Sequence changes in a minibinder against a DUF1330 domain-containing protein

The target is a DUF1330 domain-containing protein from Pseudomonadota.

Target sequence: MWIRSAFWTGNIKAGQEAAFRQGIDIEMIPGLQRLAGVRGAKALWPHRYEDKAPEHACIVLVEFDSVEAIEHMLASPERAALRKQALRLIEMFDGALTHIDCEVG

Starting binder sequence: STYRERYKDLKERYRELVDLVYNHPEVFEEAGFEEEEVEEYYKDLEELGEEIEEYGEKVLDDEGYSVEEKEKKVQELENKLNRHENKLGVG

Predicted complex (target, then binder):
């Protein structure tokens, strides 16, 4: 099991919180779930921060069987089709979007 | 970091991004940009460069701005640069 995590480290622009959440939950997550090789996708909405953890607007987890499945997904034309939604979300967000691919222990 | 150190770092990050996209324009194709989006990216990046230069010329040493105002303004520029970088990482 492999998880590709997307970290939206920062804050949603004032007044766009509901639109950002809707774009993630209603559009991006179902779109990710339909991509070939994706075994699951979910959004995590931070509730409580401990140990001075940095603010995150959202964390998105996408599950795969292998690292090769991640690479195939990233190269797919279907992944590119989600790009418009991702760009709209980026415009609602002040921060850095980063990714980490991890093997589940 | 002080707003002065952040401004110096911001200029360096900006130059590195400009060098990347002008020397390696294939990053746009890899990120899924359409041709019109590439032209808009370059235009917006140039405007950001003008804003960064204006900060250094008119804000950085102007005592009419409080330290807090200078920090907020450099943060706004950092946010804009972050967004340019984020757009390349979406693909």
């Amino acid at each position: 099991m492999w998880i590709r995590s997307a970290f939206w480290t920062g804050n949603i622009k004032a007044g766009q919180e509901a639109a950002f959440r809707q774009g993630i939950d209603i559009e991006m997550i179902p779109g990710l779930q339909r991509l070939a090789g994706v075994r699951g996708a979910k959004a995590l909405w931070p509730h409580r921060y401990e140990d001075k953890a940095p603010e995150h607007a959202c964390i998105v987890l996408v599950e795969f069987d292998s690292v090769e499945a991640i690479e195939h997904m990233l190269a797919s034309p279907e992944r590119a089709a989600l790009r418009k939604q991702a760009l709209r979300l980026i415009e609602m967000f002040d921060g850095a979007l980063t990714h980490i691919d991890c093997e589940v222990g | 970091s002080t707003y002065r150190e952040r401004y110096k770092d911001l200029k360096e990050r900006y130059r590195e991004l400009v060098d990347l996209v002008y020397n390696h324009p294939e990053v746009f194709e890899e990120a899924g940009f359409e041709e019109e989006e590439v032209e808009e990216y370059y235009k917006d990046l140039e405007e950001l460069g003008e804003e960064i230069e204006e900060y250094g010329e008119k804000v950085l040493d102007d005592e009419g701005y409080s330290v807090e105002e200078k920090e907020k303004k450099v943060q706004e520029l950092e946010n804009k640069l972050n967004r340019h970088e984020n757009k390349l990482g979406v693909g």

All structures and effects on binding described here come from computation, not measurement.

Round 1 introduces N79K/V90P. If these changes go ahead, the starting design is predicted to remain the better binder. Binder N79 originally rests against target D94, while binder V90, in the C-terminal tail, lies on target R83 and A86 and hydrogen-bonds through its backbone to target R79. The variant cannot be placed reliably. Proline may restrict the tail's backbone, but its effect is not isolated.

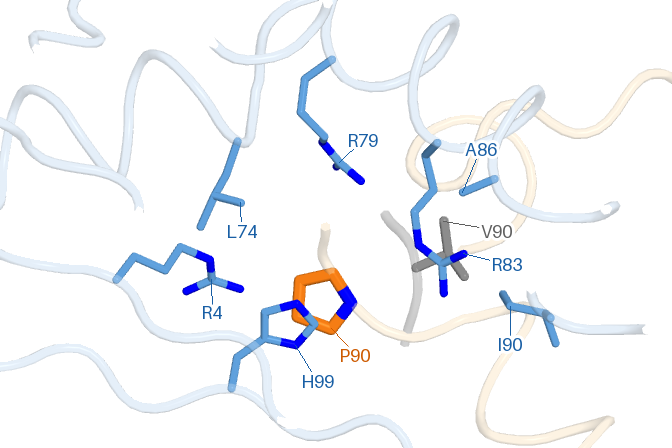
V90P near target R79, R83 and A86, with the old side chain gray, the new one orange and target residues blue. Each close-up shows one of several predicted models, with close polar atoms joined by dashes; a bond that most other predictions lack is treated as absent in the text.

For round 2, F33Y/N82Y, the predicted direction of binding is steeply downward. Binder F33 originally touches target R83, and binder N82, in helix 4, sits against target G95. No dependable binding mode emerges, so crowding by the larger side chains is only a possibility.

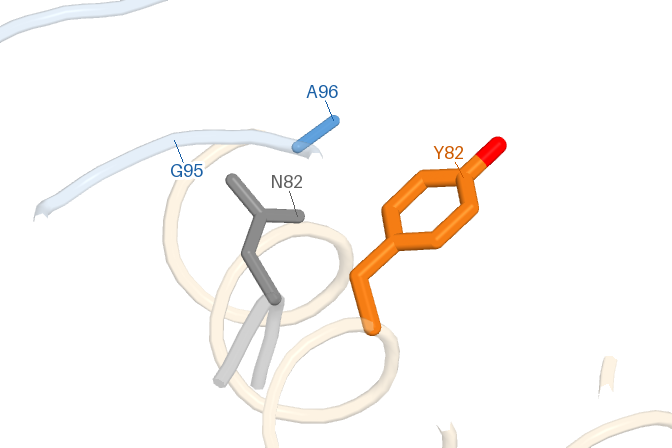
N82Y beside target G95 and A96.

With F33I/N82D/K87I in round 3, binding is expected to decrease relative to the incumbent, still the starting design. Binder K87 contacts target L87 and forms a salt bridge with target E91, which isoleucine cannot do. However, the variant's placement is uncertain, and any of the three changes could be responsible.

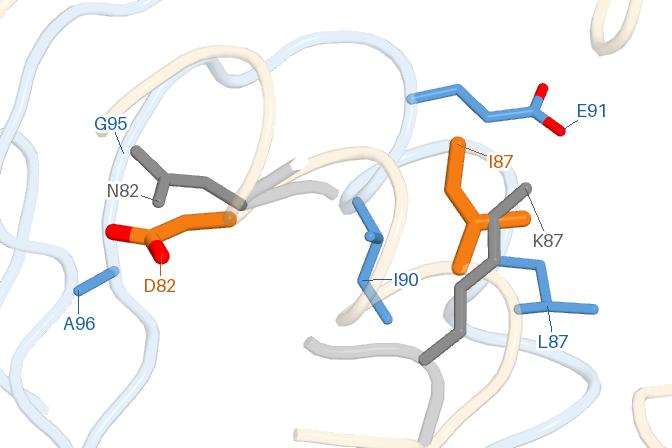
K87I and N82D with target L87, E91, G95 and A96.

In round 4, the N79H/R83Y/N86V form is predicted to perform far worse than the incumbent. Binder N79 and R83 both meet target D94, the latter through a salt bridge, and binder N86 hydrogen-bonds to the backbone of target G95 and L97. The variant has no trustworthy pose. Removing both the charge and the N86 amide plausibly loosens helix 4 from this target strand.

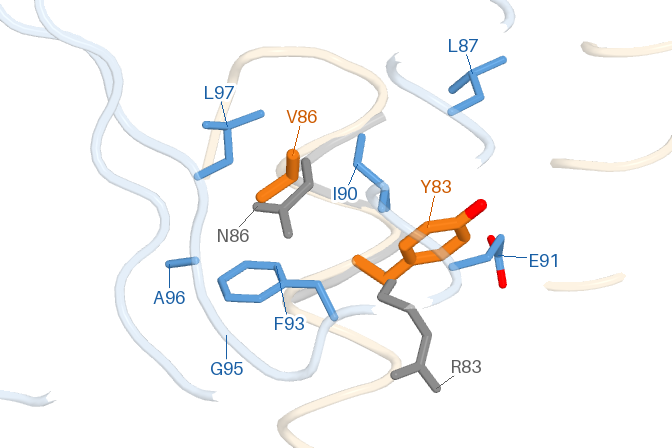
N86V and R83Y laid onto the earlier design's pose, near target I90, G95 and L97.

Round 5 brings E30K/G89N/V90Y, and there is reason to expect stronger binding. Binder Y90 keeps the valine's contacts and adds a hydrogen bond to the backbone of target A80, suggesting that a ring with a polar tip suits this target helix. Binder K30 gains a backbone hydrogen bond to target R79, where glutamate had no lasting contact, while binder N89 only grazes the target. The credit cannot be divided, and all three changes enter the new incumbent.

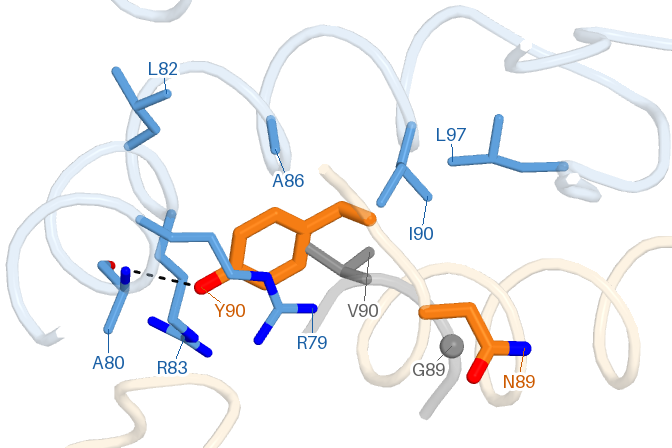
V90Y and G89N among target R79, A80, R83, A86 and L97.

If round 6's R83Y/N89E/Y90I is adopted, the incumbent is predicted to be much the better binder. Tyrosine cannot reproduce the salt bridge from binder R83 to target D94, and isoleucine lacks the hydroxyl that binder Y90 offers target A80. Either loss may matter, as may the new charge at binder position 89, but the modelled complex is too uncertain to tell.

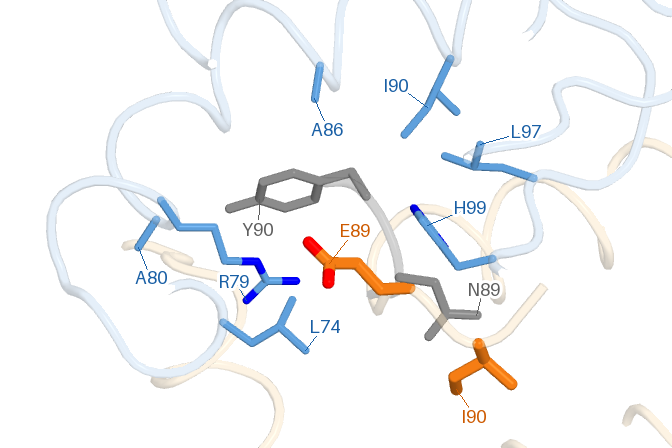
Y90I and N89E laid onto the earlier design's pose, near target R79, A80, L97 and H99.

For round 7, E37D/G91V, predicted binding moves upward. The binder's terminal glycine only skimmed the surface, whereas V91 nestles against target L32, M73 and R79 and makes backbone hydrogen bonds to target R4 and R79. Binder D37 retains the salt bridge to target R83 and also packs against it. Binder N89 gains a hydrogen bond to the backbone of target L97, although binder K87 loses its bridge to target E91. Filling a hydrophobic recess plausibly anchors the tail, and both changes are carried forward.

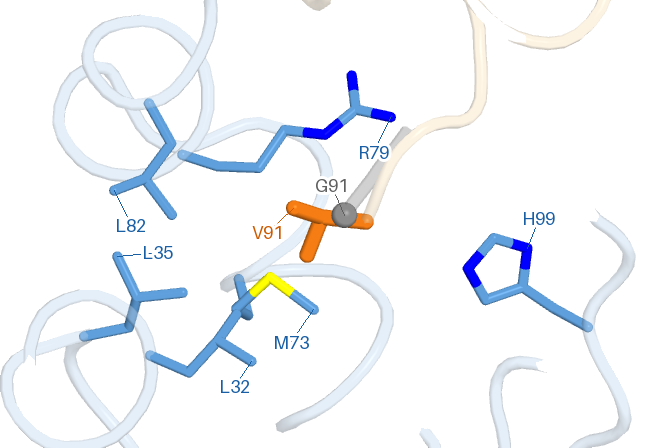
G91V among target L32, M73, R79 and H99.

Once A31D/G32Q/V91Q is made in round 8, binding is expected to fall far below the incumbent's. Formerly marginal positions gain contacts, with binder D31 forming a salt bridge to target R79 and binder Q32 meeting target A80 and R83. Binder Q91, however, gives up the valine's packing on target L32 and M73. A polar amide probably suits that nonpolar patch poorly.

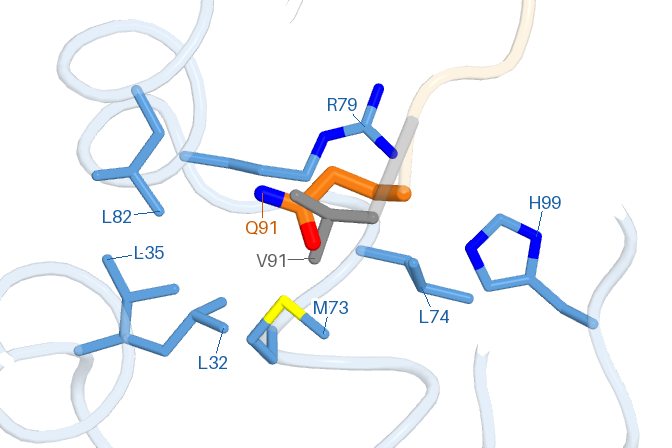
V91Q among target L32, M73, R79 and H99.

The E29K/E39K/Y90L form of round 9 performs far worse than the incumbent in the prediction. Neither new lysine engages the target steadily. Binder L90 reaches target L87 and I90 but lacks the tyrosine's hydrogen bonds to the backbone of target R79 and A80, and binder L88 and N89 lose hydrogen bonds too. Hydrophobic contact alone appears not to replace the tyrosine.

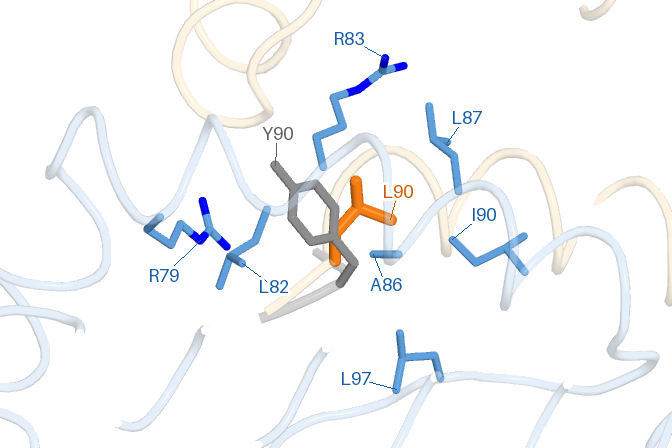
Y90L near target R83, A86, L87 and I90.

Round 10 tests N89T/V91I, which is expected to make binding much weaker. Binder T89 keeps a backbone hydrogen bond to target H99 but loses the asparagine's bond to target L97. Binder I91 extends to target M28 and L82, yet neither it nor binder L88 retains a backbone bond to target R79. The larger side chain may displace the tail.

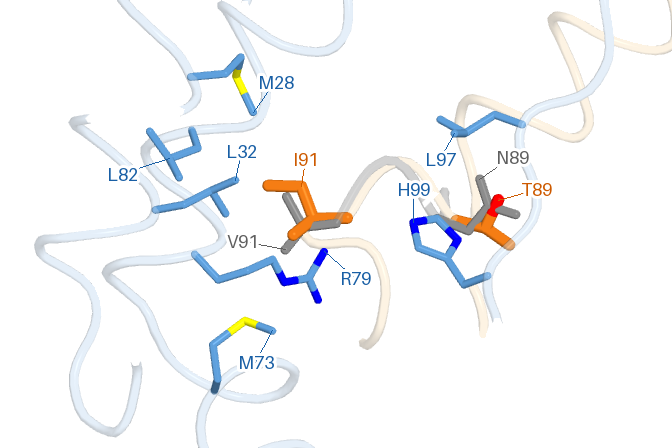
V91I and N89T with target M28, L32, M73, R79 and L97.

If A31L/D62N/V91A goes ahead in round 11, the incumbent is predicted to stay the better binder. Binder position 31 remains peripheral, and position 62 has no stable contact. Binder A91 loses the valine's packing on target L32, M73 and R79, and several hydrogen bonds around target R79 are lost or rearranged. Alanine is probably too small for this recess.

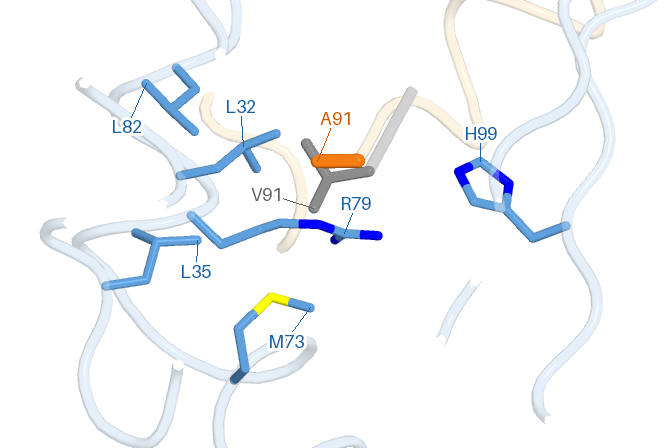
V91A among target L32, M73 and R79.

For round 12, K30P/N89S/V91I, the computed direction is downward. Binder P30 preserves the backbone bond to target R79, but binder S89 loses the asparagine's bonds to target L97 and H99. Binder I91 again reaches target M28 and L82, this time giving up target R4 and M73. Both isoleucine variants also replace N89, so the two effects cannot be separated.

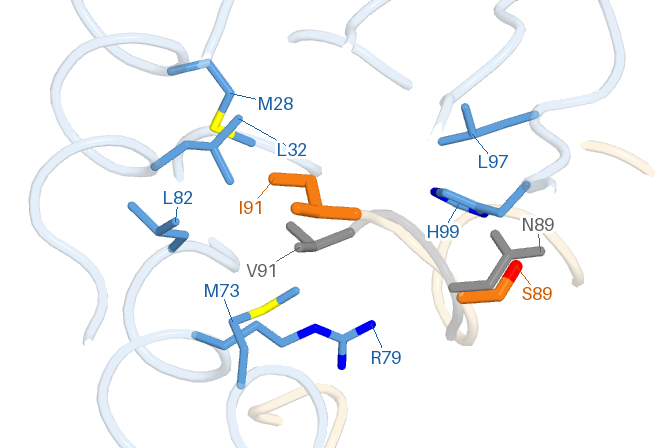
V91I and N89S with target M28, L32, L82, L97 and H99.

With K30L/F33G/K87R in round 13, binding is expected to decrease sharply. In the incumbent, binder K30 bonds through its backbone to target R79, binder F33 brushes target R83, and binder K87 leans on target L87. Glycine could loosen the binder loop at position 33, but no reliable complex is available to support that explanation.

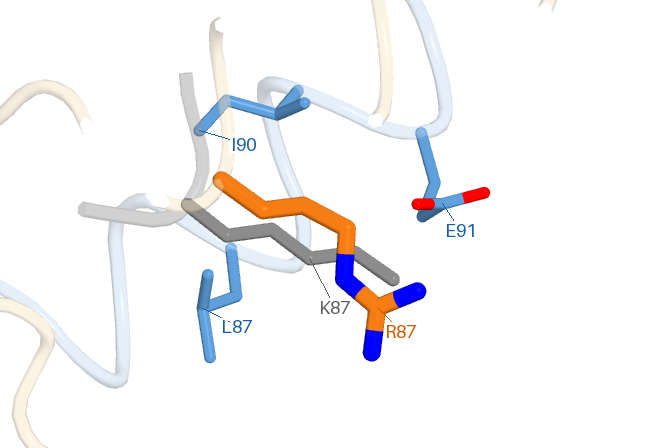
K87R beside target L87, I90 and E91.

In round 14, the D37E/Y90E form is modelled as binding far worse than the incumbent. Binder E37 loses the aspartate's salt bridge to target R83. Binder E90 takes up that pairing but forfeits the tyrosine's contact with target L82 and its bonds to target R79 and A80. Matching the arginine's charge seems a poor exchange for the ring and hydroxyl.

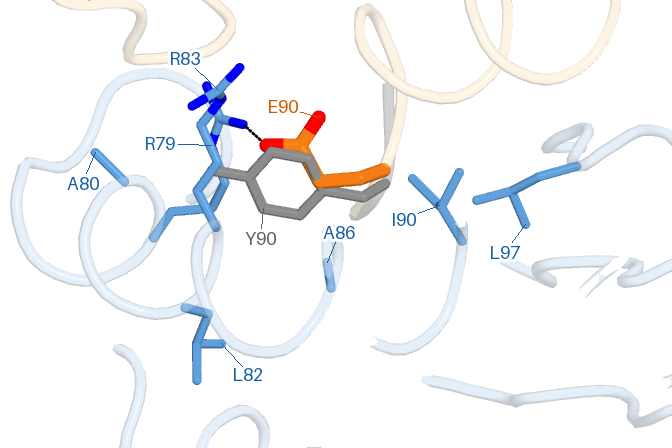
Y90E near target R79, A80, L82 and R83.

Round 15 introduces E29K/E39K/E85Y, and there is reason to expect that it strengthens binding. Binder position 29 only brushes target A80 before and after, and positions 39 and 85 make no persistent contact, so the contacts do not explain the gain. The variant becomes the incumbent. Because both lysines also appeared in round 9, Y90L is the likelier cause of that earlier decline.

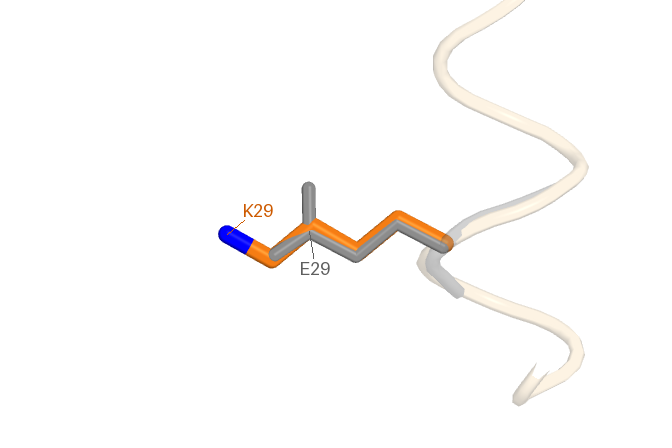
E29K, with no target residue close enough to be drawn.

If A31F/L88Q is applied in round 16, the incumbent is predicted to be by far the better binder. Binder F31, like the alanine, makes only glancing contact, while binder Q88 loses the leucine's backbone hydrogen bond to target R79. The leucine may help position the end of helix 4, although the added bulk at position 31 could also contribute.

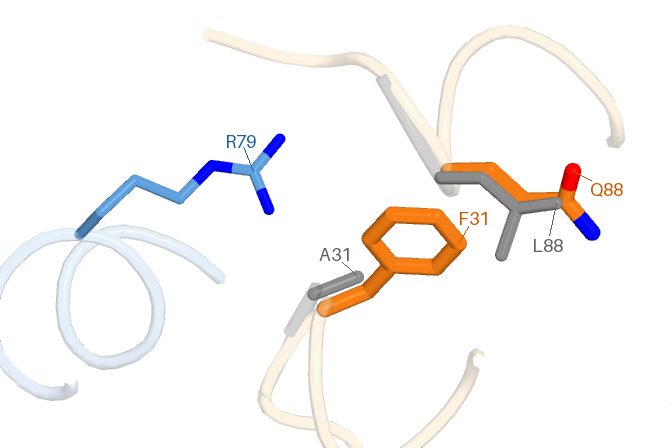
A31F and L88Q beside target R79.

The best design overall comes from round 15 and is predicted to bind far better than the start, with a confidently modelled interface. It carries E29K/E30K/E37D/E39K/E85Y/G89N/V90Y/G91V.

Final binder sequence: STYRERYKDLKERYRELVDLVYNHPEVFKKAGFEEEDVKEYYKDLEELGEEIEEYGEKVLDDEGYSVEEKEKKVQELENKLNRHYNKLNYV

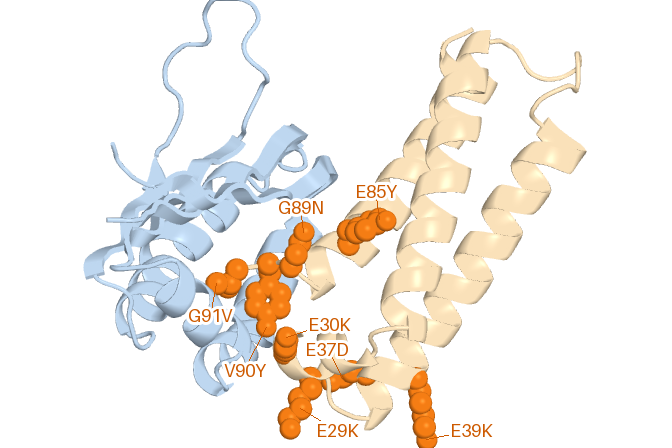
The final complex, with the target pale blue, the binder pale orange and side chains that differ from the start as orange spheres.

The predictions favor a binder whose C-terminal tail combines close packing with hydrogen bonds involving the backbone of either chain, although every preference is inferred from combined changes. At binder position 91, valine fits against target L32 and M73, while designs with glycine, alanine, glutamine or isoleucine fare worse. Position 90 favors tyrosine, which lies along target L82, R83 and A86 and bonds to the backbone of target R79 and A80. Position 89 favors asparagine, whose amide reaches the backbone of target L97. Supporting the tail, binder N82, R83 and N86 hold the target strand from D94 to L97, binder D37 pairs with target R83, and the backbones of binder K30 and L88 engage target R79.

The predictions disfavor stripping these polar groups from helix 4, replacing binder F33, or trading the tail's hydrogen bonds for extra hydrophobic contact. Added salt bridges are also a poor guide here: the one between binder K87 and target E91 returns repeatedly in variants with a disturbed tail and weaker predicted binding.